# Variants of a minibinder against a Serratia MchS3 family protein

The target, an MchS3 family protein from Serratia: MELTMRILKLLIPFLILHSSFLKAAENTEYEILKKTSFFSLGMNGFAGKISDGEMAYNAILNKNNSKDIFIRLAKDEKATPEAKLYAACGLIKLSYREMDPLFLPYKKNKITLLKGDVLRRVSFYDEYTLVLKHGCE

The starting binder: SKPTIEDWKKELSEFMPNPTLSVEYDDDDDDSPVYTLKHGHFYLFADDDEVQLYYANSKGLEHVEFDLDEYSFEDIIEKLKEFAKEKIEEEANQ

Predicted structure:
């Protein structure tokens, strides 16, 4: 009894520390993606590289709790509309079905797309509709 | 009154002297369109609500944005010119 209680007391702080570290790492990718100012997939732009936003999106997509993170991002009033389009991409890949309640509030927003070396500013809803129909490539 | 795309084009001619103009409309939306002025590394996006200026180079994309309800046209022009000069100077120092 007494030894078991001492071991438990040592394990509790250790488990709390591990949880805090994982939450901090999750918050780093989340904060990068949340602030992205353009949407791109694949090697694009004048540098021919994958954007920081897409790298964060891919990192989140690979997490065990990715669905919950993308739902949180979709509801985050401080996230850019571009970040929300990444969230829609992730949720489609994860076979999430209740998309419209999460994304129709942003129907009137505009987003900046990078494809190749060309920027366009277009309707969030038009691109969201394409995500629903075709997914994200 | 709201700035027109010709107002933006006129005031930014120092950094965008002969821009390509294009227009994006929503499919079934009667909101104002998004006008685009492109010159070199600069993209300006303007609609009734906001203006954004992007600078694209080998390091990536940077931008500034301003709500037309929050700032006067003259204040925005000053800030856009400051951003543009900063990006041009940074590129020259590479």
């Amino acid at each position: 009894m007494e030894l078991t209680m001492r071991i438990l007391k040592l394990l509790i702080p250790f488990l709390i520390l591990h949880s805090s570290f994982l939450k901090a790492a999750e918050n780093t990718e989340y904060e990068i993606l949340k602030k992205t100012s353009f949407f791109s997939l694949g090697m694009n732009g004048f540098a021919g590289k994958i954007s920081d936003g897409e790298m964060a999106y891919n990192a989140i997509l690979n997490k065990n709790n990715s669905k919950d993170i993308f739902i949180r991002l979709a509801k985050d009033e401080k996230a850019t509309p571009e970040a929300k389009l990444y969230a829609a991409c992730g949720l489609i890949k994860l076979s999430y079905r209740e998309m419209d309640p999460l994304f129709l509030p942003y129907k009137k927003n505009k987003i900046t797309l990078l494809k190749g070396d060309v920027l366009r500013r277009v309707s969030f809803y038009d691109e969201y509709t394409l995500v629903l129909k075709h997914g994200c490539e | 009154s709201k700035p027109t795309i010709e107002d933006w084009k006129k005031e930014l001619s120092e950094f965008m002297p002969n821009p390509t103009l294009s227009v994006e409309y929503d499919d079934d939306d009667d909101d104002s369109p998004v006008y685009t002025l492109k010159h070199g590394h600069f993209y300006l996006f303007a609609d009734d609500d906001e203006v954004q200026l992007y600078y694209a180079n080998s390091k990536g994309l940077e931008h500034v944005e301003f709500d037309l309800d929050e700032y006067s046209f003259e204040d925005i022009i000053e800030k856009l010119k400051e951003f543009a000069k900063e990006k041009i100077e940074e590129e020259a120092n590479q």

All structures and outcomes here were computed predictions, and none was confirmed by experiment.

1. Q52L changed a glutamine in binder strand 4 that hydrogen-bonded to target R121 and lay against it. The variant came out ahead in the prediction and became the current lead. Leucine kept the contact without the bond, suggesting that a nonpolar side chain suited the arginine's hydrocarbon stem.

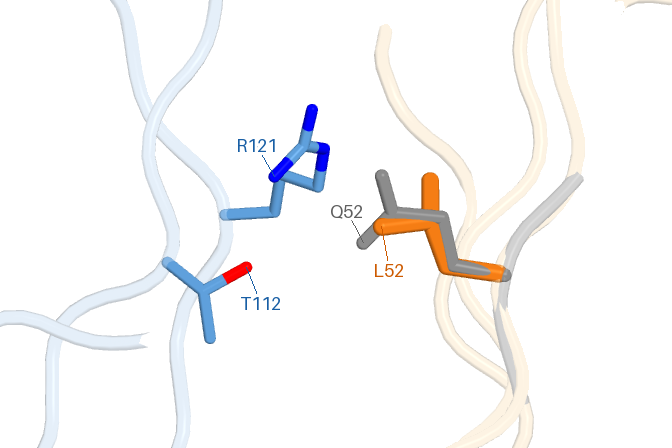
Q52L beside target T112 and R121, with the old side chain gray, the new one orange and target residues blue. Throughout, dashed lines are the polar contacts of just the one model drawn; the text follows the consensus of the predictions, so the two can differ.

2. N57S, K59S and D69E changed two residues that grazed target F46 and K49, respectively, and one with no steady contact. Predicted affinity was essentially unchanged, and the lead stayed. The replacements were just as peripheral.

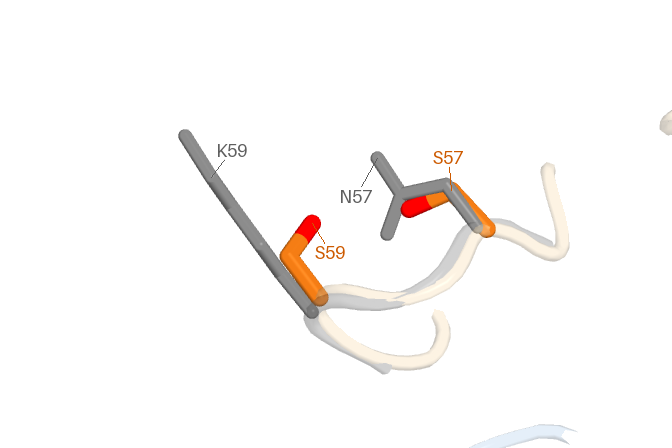
N57S and K59S, with no target residue near enough to draw.

3. V34E, K59D and L61F came together. Binder V34 had rested on target K110 and R121, K59 had grazed target K49, and L61 had touched target F38, F46 and L119. Predicted affinity decreased. The new acids formed salt bridges with target K110 and K49, and the phenylalanine reached target L114, so the contacts offered no clear explanation.

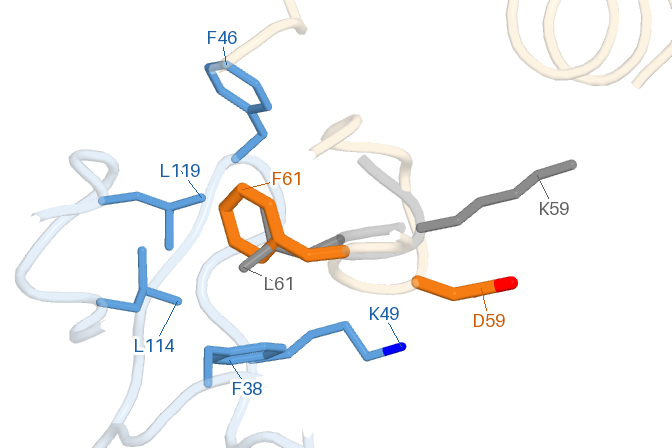
L61F and K59D with target F38, F46, K49, L114 and L119.

4. D27S and D31V removed two loop acids, the first lying against target D126 and the second without a steady partner. Predicted affinity increased, and both changes were carried forward. Serine kept a backbone hydrogen bond to D126 and added a side-chain one, while valine met target K108. Relief of charge repulsion and the added packing may both have helped.

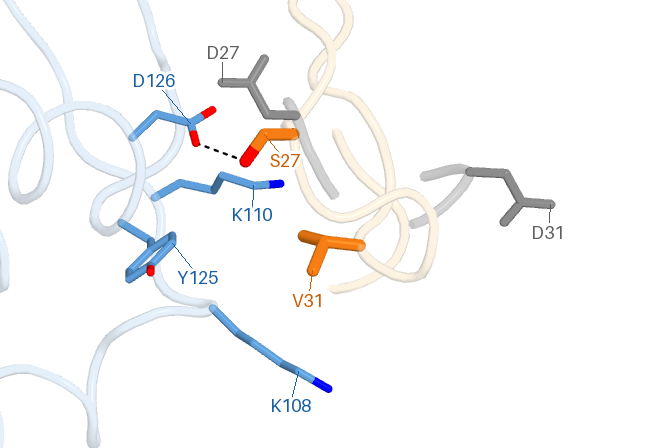
D27S and D31V near target K108, K110, Y125 and D126.

5. D26S, Y43H and L52D changed residues that had, respectively, hydrogen-bonded to target S123, bonded to the target D117 backbone while touching L119, and leaned on target R121. The variant fell behind in the prediction. Serine bonded to S123 and D126, histidine lost the D117 bond, and aspartate paired with R121. The new polar contacts may not have repaid the loss of nonpolar surface.

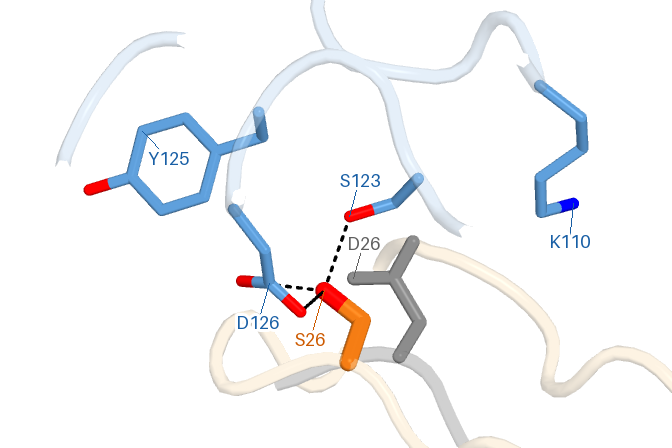
D26S with target K110, S123, Y125 and D126.

6. V31E, A56W and L61Q replaced a valine on target K108, an alanine on target F46 and a leucine on target F38 and L119. Predicted affinity decreased. Glutamate bridged to target K110 and tryptophan spread across the patch around F38, while glutamine bonded to target S37 but left L119. Losing nonpolar contact at position 61 was one possible cause.

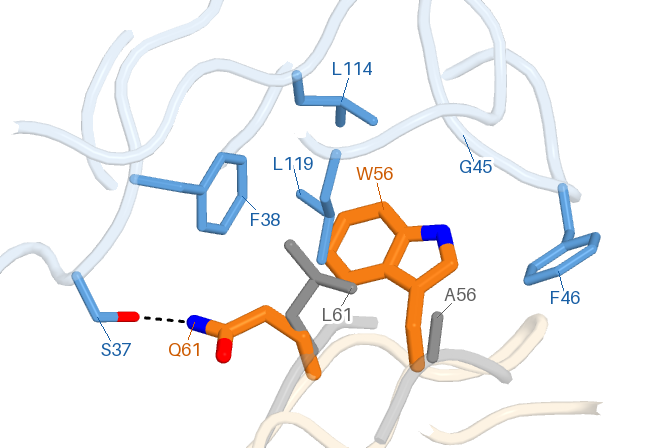
A56W and L61Q among target S37, F38, G45, F46, L114 and L119.

7. V34Y enlarged the strand 2 valine lying against target K110 and R121. It came out far behind the current lead in the prediction. Tyrosine kept both contacts and bonded to R121, but contacts with target V122, S123 and D126 were lost elsewhere. Its bulk probably disturbed the neighboring fit.

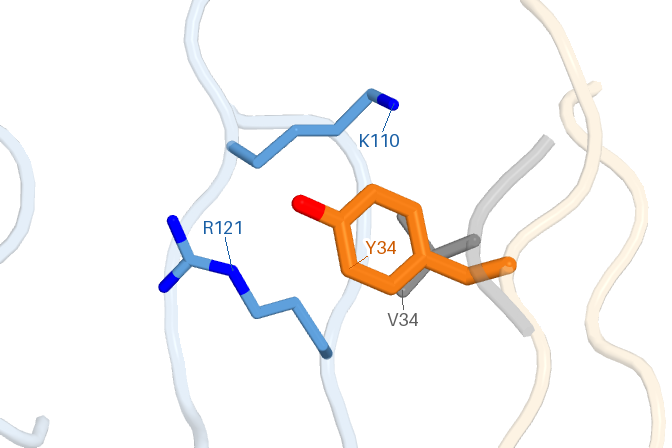
V34Y beside target K110 and R121.

8. S32E changed a residue whose backbone bonded to target K110, and Y54V removed a tyrosine that touched target L119 and hydrogen-bonded to target T112 and the S37 backbone. The pair came out behind in the prediction. The K110 bond survived, whereas valine, though touching target F38 and L119, made neither tyrosine bond. Position 54 was therefore the likelier cause.

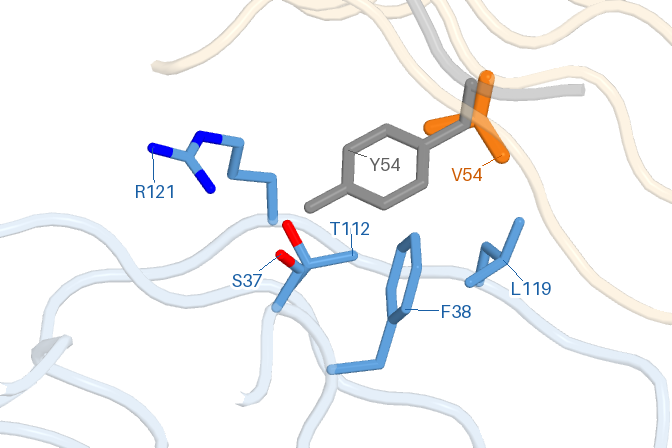
Y54V with target S37, F38, T112, L119 and R121.

9. Y43L and D47E altered the tyrosine at target D117 and L119 and an aspartate paired with target K110. Predicted affinity decreased sharply. Leucine retained L119 but lost the D117 bond, and glutamate moved the salt bridge to target R121. Either the missing ring or the redirected charge could have been responsible.

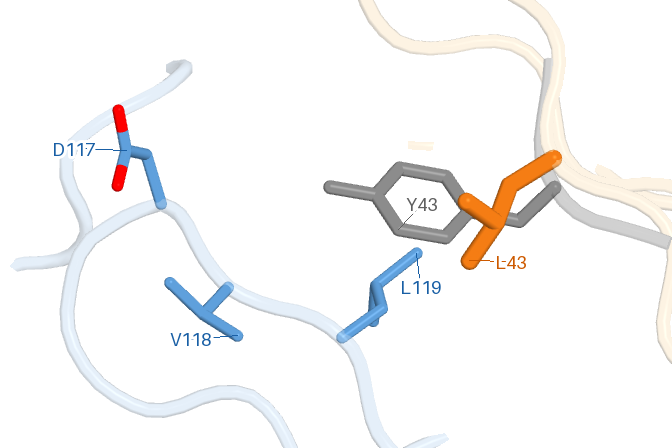
Y43L beside target D117, V118 and L119.

10. P17S, S27K and L61I changed a proline with no steady contact, the serine bonded to target D126, and the leucine on target F38 and L119. This variant came out ahead in the prediction and became the current lead. Binder S17 stayed out of contact, K27 kept the backbone bond despite nearing target K133, and I61 added target L114. Binder D30 also paired with target K107. Fuller nonpolar packing may have helped, though no change was isolated.

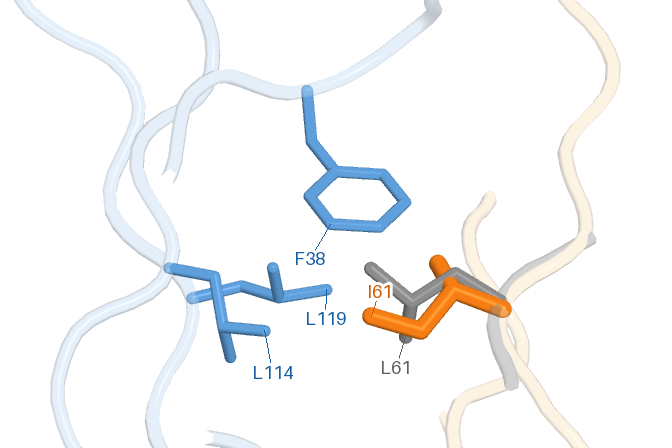
L61I with target F38, L114 and L119.

11. E24V removed the strand 1 glutamate that formed a salt bridge with target R120. A large decrease in predicted affinity followed. Valine only brushed target R121, which suggested that the lost charge pair had been an important anchor.

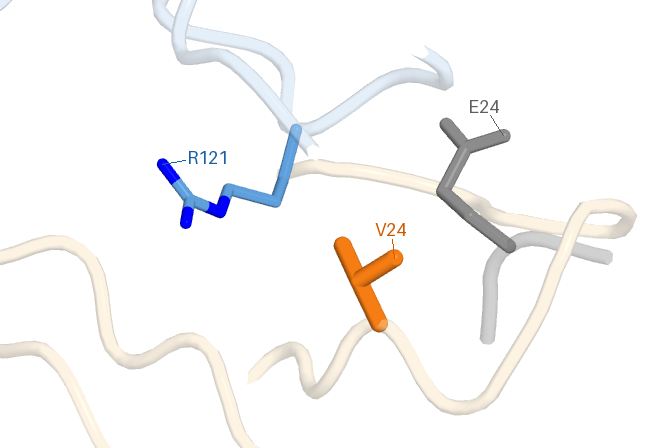
E24V near target R121, with the old binder laid onto the new pose.

12. Y25N, H41G and Y43F were combined. Binder Y25 had grazed target D126, H41 had rested on target F46, and Y43 had touched target V118 and L119 while bonding to the D117 and L119 backbone. Predicted affinity decreased. Asparagine and glycine made no steady contact, and phenylalanine kept the packing without the bonds. This variant alone could not separate those losses.

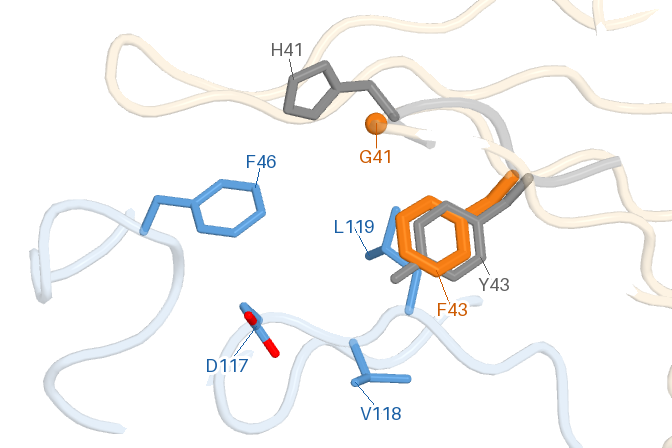
Y43F and H41G with target F46, D117, V118 and L119.

13. D26E and Y54E changed an acid near target D126 and the tyrosine bonded to target S37 and T112. The prediction put the variant far behind. Binder E26 gained a bond to the target S123 backbone but remained near D126, while E54 kept only its contact with target L119. As in variant 8, losing the tyrosine's ring and bonds was a plausible cause.

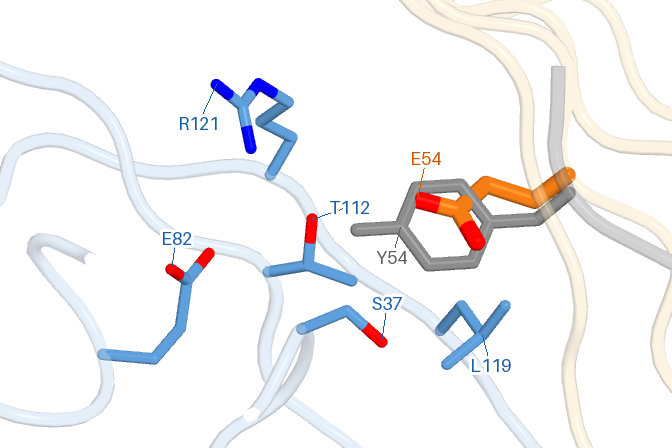
Y54E among target S37, E82, T112, L119 and R121.

14. A56L enlarged an alanine in faint contact with target F46 and L119. The prediction was about level, so the lead was kept. Leucine reached target F46 and D117, but binder I61 lost target L119, perhaps cancelling any gain.

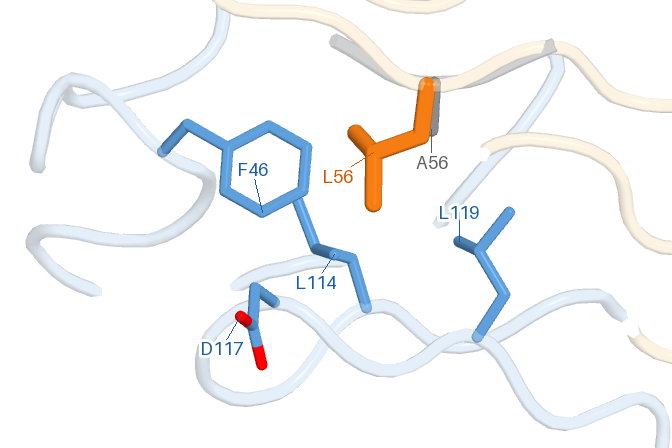
A56L with target F46, L114, D117 and L119.

15. Y43E put an acid in place of the tyrosine lying along target D117, V118 and L119. Predicted affinity decreased steeply. Glutamate scarcely reached L119 and made neither backbone bond. A charged, flexible side chain probably fitted poorly on this nonpolar surface beside an aspartate.

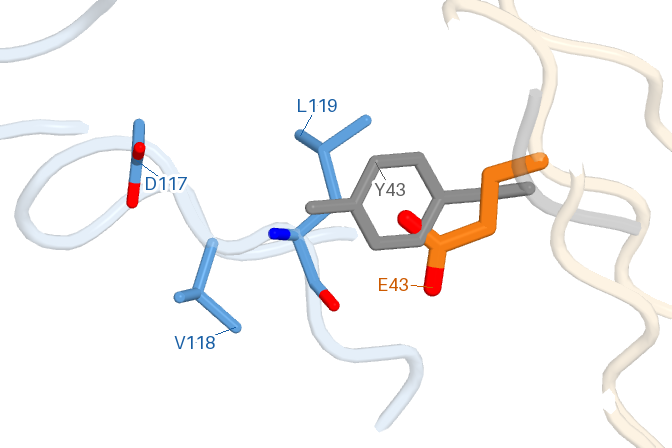
Y43E beside target D117, V118 and L119.

16. Y43F and S58A removed the hydroxyls from that same tyrosine and from a serine skimming target F46, A47 and K49. Predicted affinity held roughly steady, and the lead stayed. Alanine remained peripheral, and phenylalanine covered target V118 and L119 without hydrogen bonds. The ring thus seemed to matter more than its hydroxyl, pointing to H41G or Y25N as the cost in variant 12.

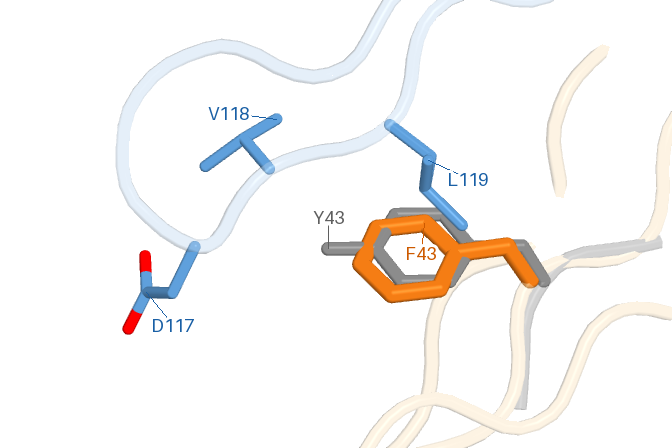
Y43F beside target D117, V118 and L119.

17. E24D, F45S and D47N changed the acids paired with target R120 and K110, along with the phenylalanine lying across target L119, R120 and R121. The variant came out far behind in the prediction. Aspartate preserved the R120 bridge, but serine touched only R121 and asparagine lost the K110 bridge, making those two changes the likelier causes.

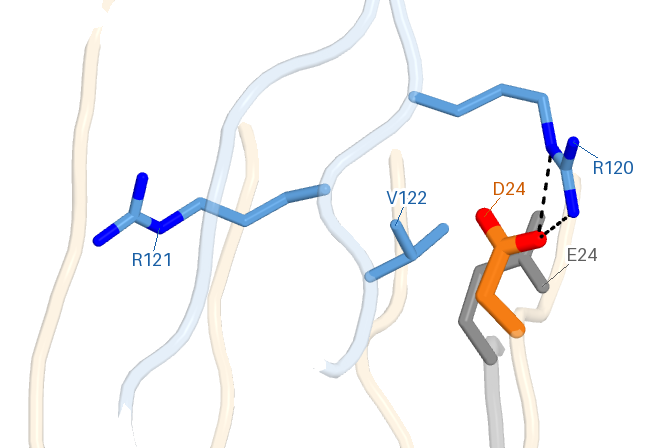
E24D with target R120, R121 and V122.

18. N57S and I61V shortened an asparagine grazing target F46 and the isoleucine on target F38, L114 and L119. Predicted affinity was about the same, and neither change was kept. Serine still grazed F46 and valine held only F38, so the wider reach of isoleucine appeared dispensable, weakening the packing explanation for variant 10.

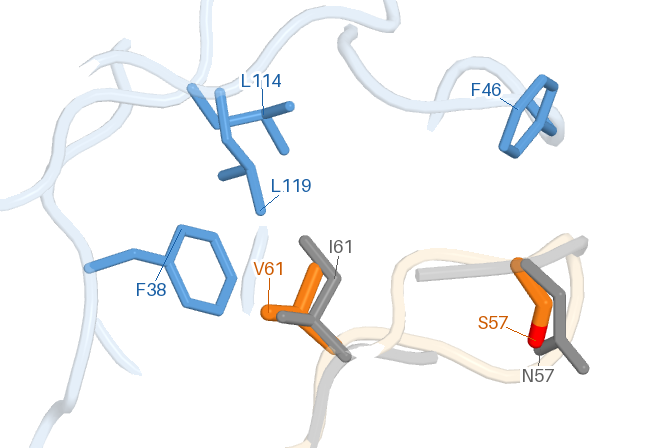
I61V and N57S with target F38, F46, L114 and L119.

19. F45Y added a hydroxyl to the strand 3 ring spanning target L119, R120 and R121. Predicted affinity decreased greatly. Tyrosine retained only R121, suggesting that this site lacked room or a polar partner for the hydroxyl.

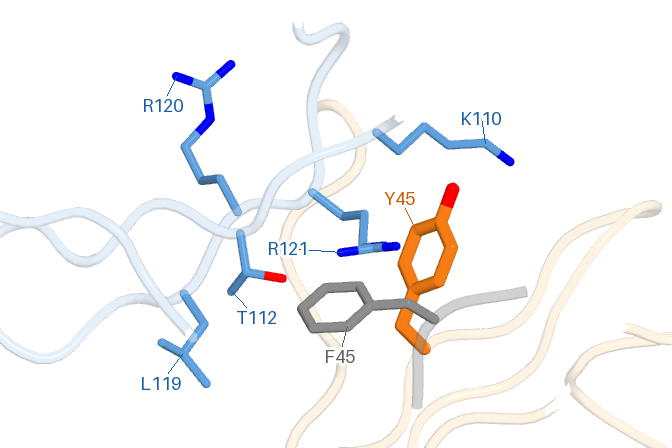
F45Y among target K110, T112, L119, R120 and R121.

Variant 10 was the best overall and came out far ahead of the start in the prediction, with a confidently modelled interface. It carried P17S, D27K (by way of serine), D31V, Q52L and L61I.

Its sequence: SKPTIEDWKKELSEFMSNPTLSVEYDKDDDVSPVYTLKHGHFYLFADDDEVLLYYANSKGIEHVEFDLDEYSFEDIIEKLKEFAKEKIEEEANQ

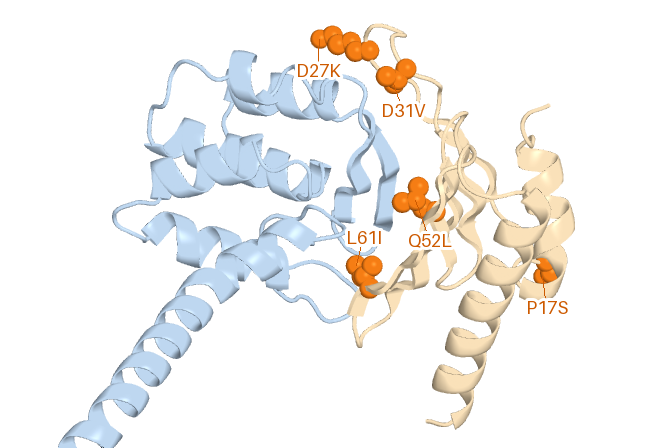
The final complex, with the target pale blue, the binder pale orange and side chains that differ from the start as orange spheres.

The predictions favored a binder with aromatic rings gathered around target L119: phenylalanine at 45, tyrosine or phenylalanine at 43, and tyrosine at 54, where it also bonded to target S37 and T112. They also favored an acid at binder position 24 to pair with target R120. Around this core, the preferred binder residues were aliphatic: leucine at 52 and a compact valine at 34 against target R121, and isoleucine or valine at 61 against target F38. Replacing the loop acids at 27, beside target D126, and at 31 was favored as a pair, while binder positions 56 to 59 tolerated several substitutions.

The predictions argued against losing the rings at 43 and 54, adding a hydroxyl at 45, placing a bulky ring at 34 or removing the charge at 24. New salt bridges and hydrogen bonds elsewhere did not rescue variants that disturbed these positions.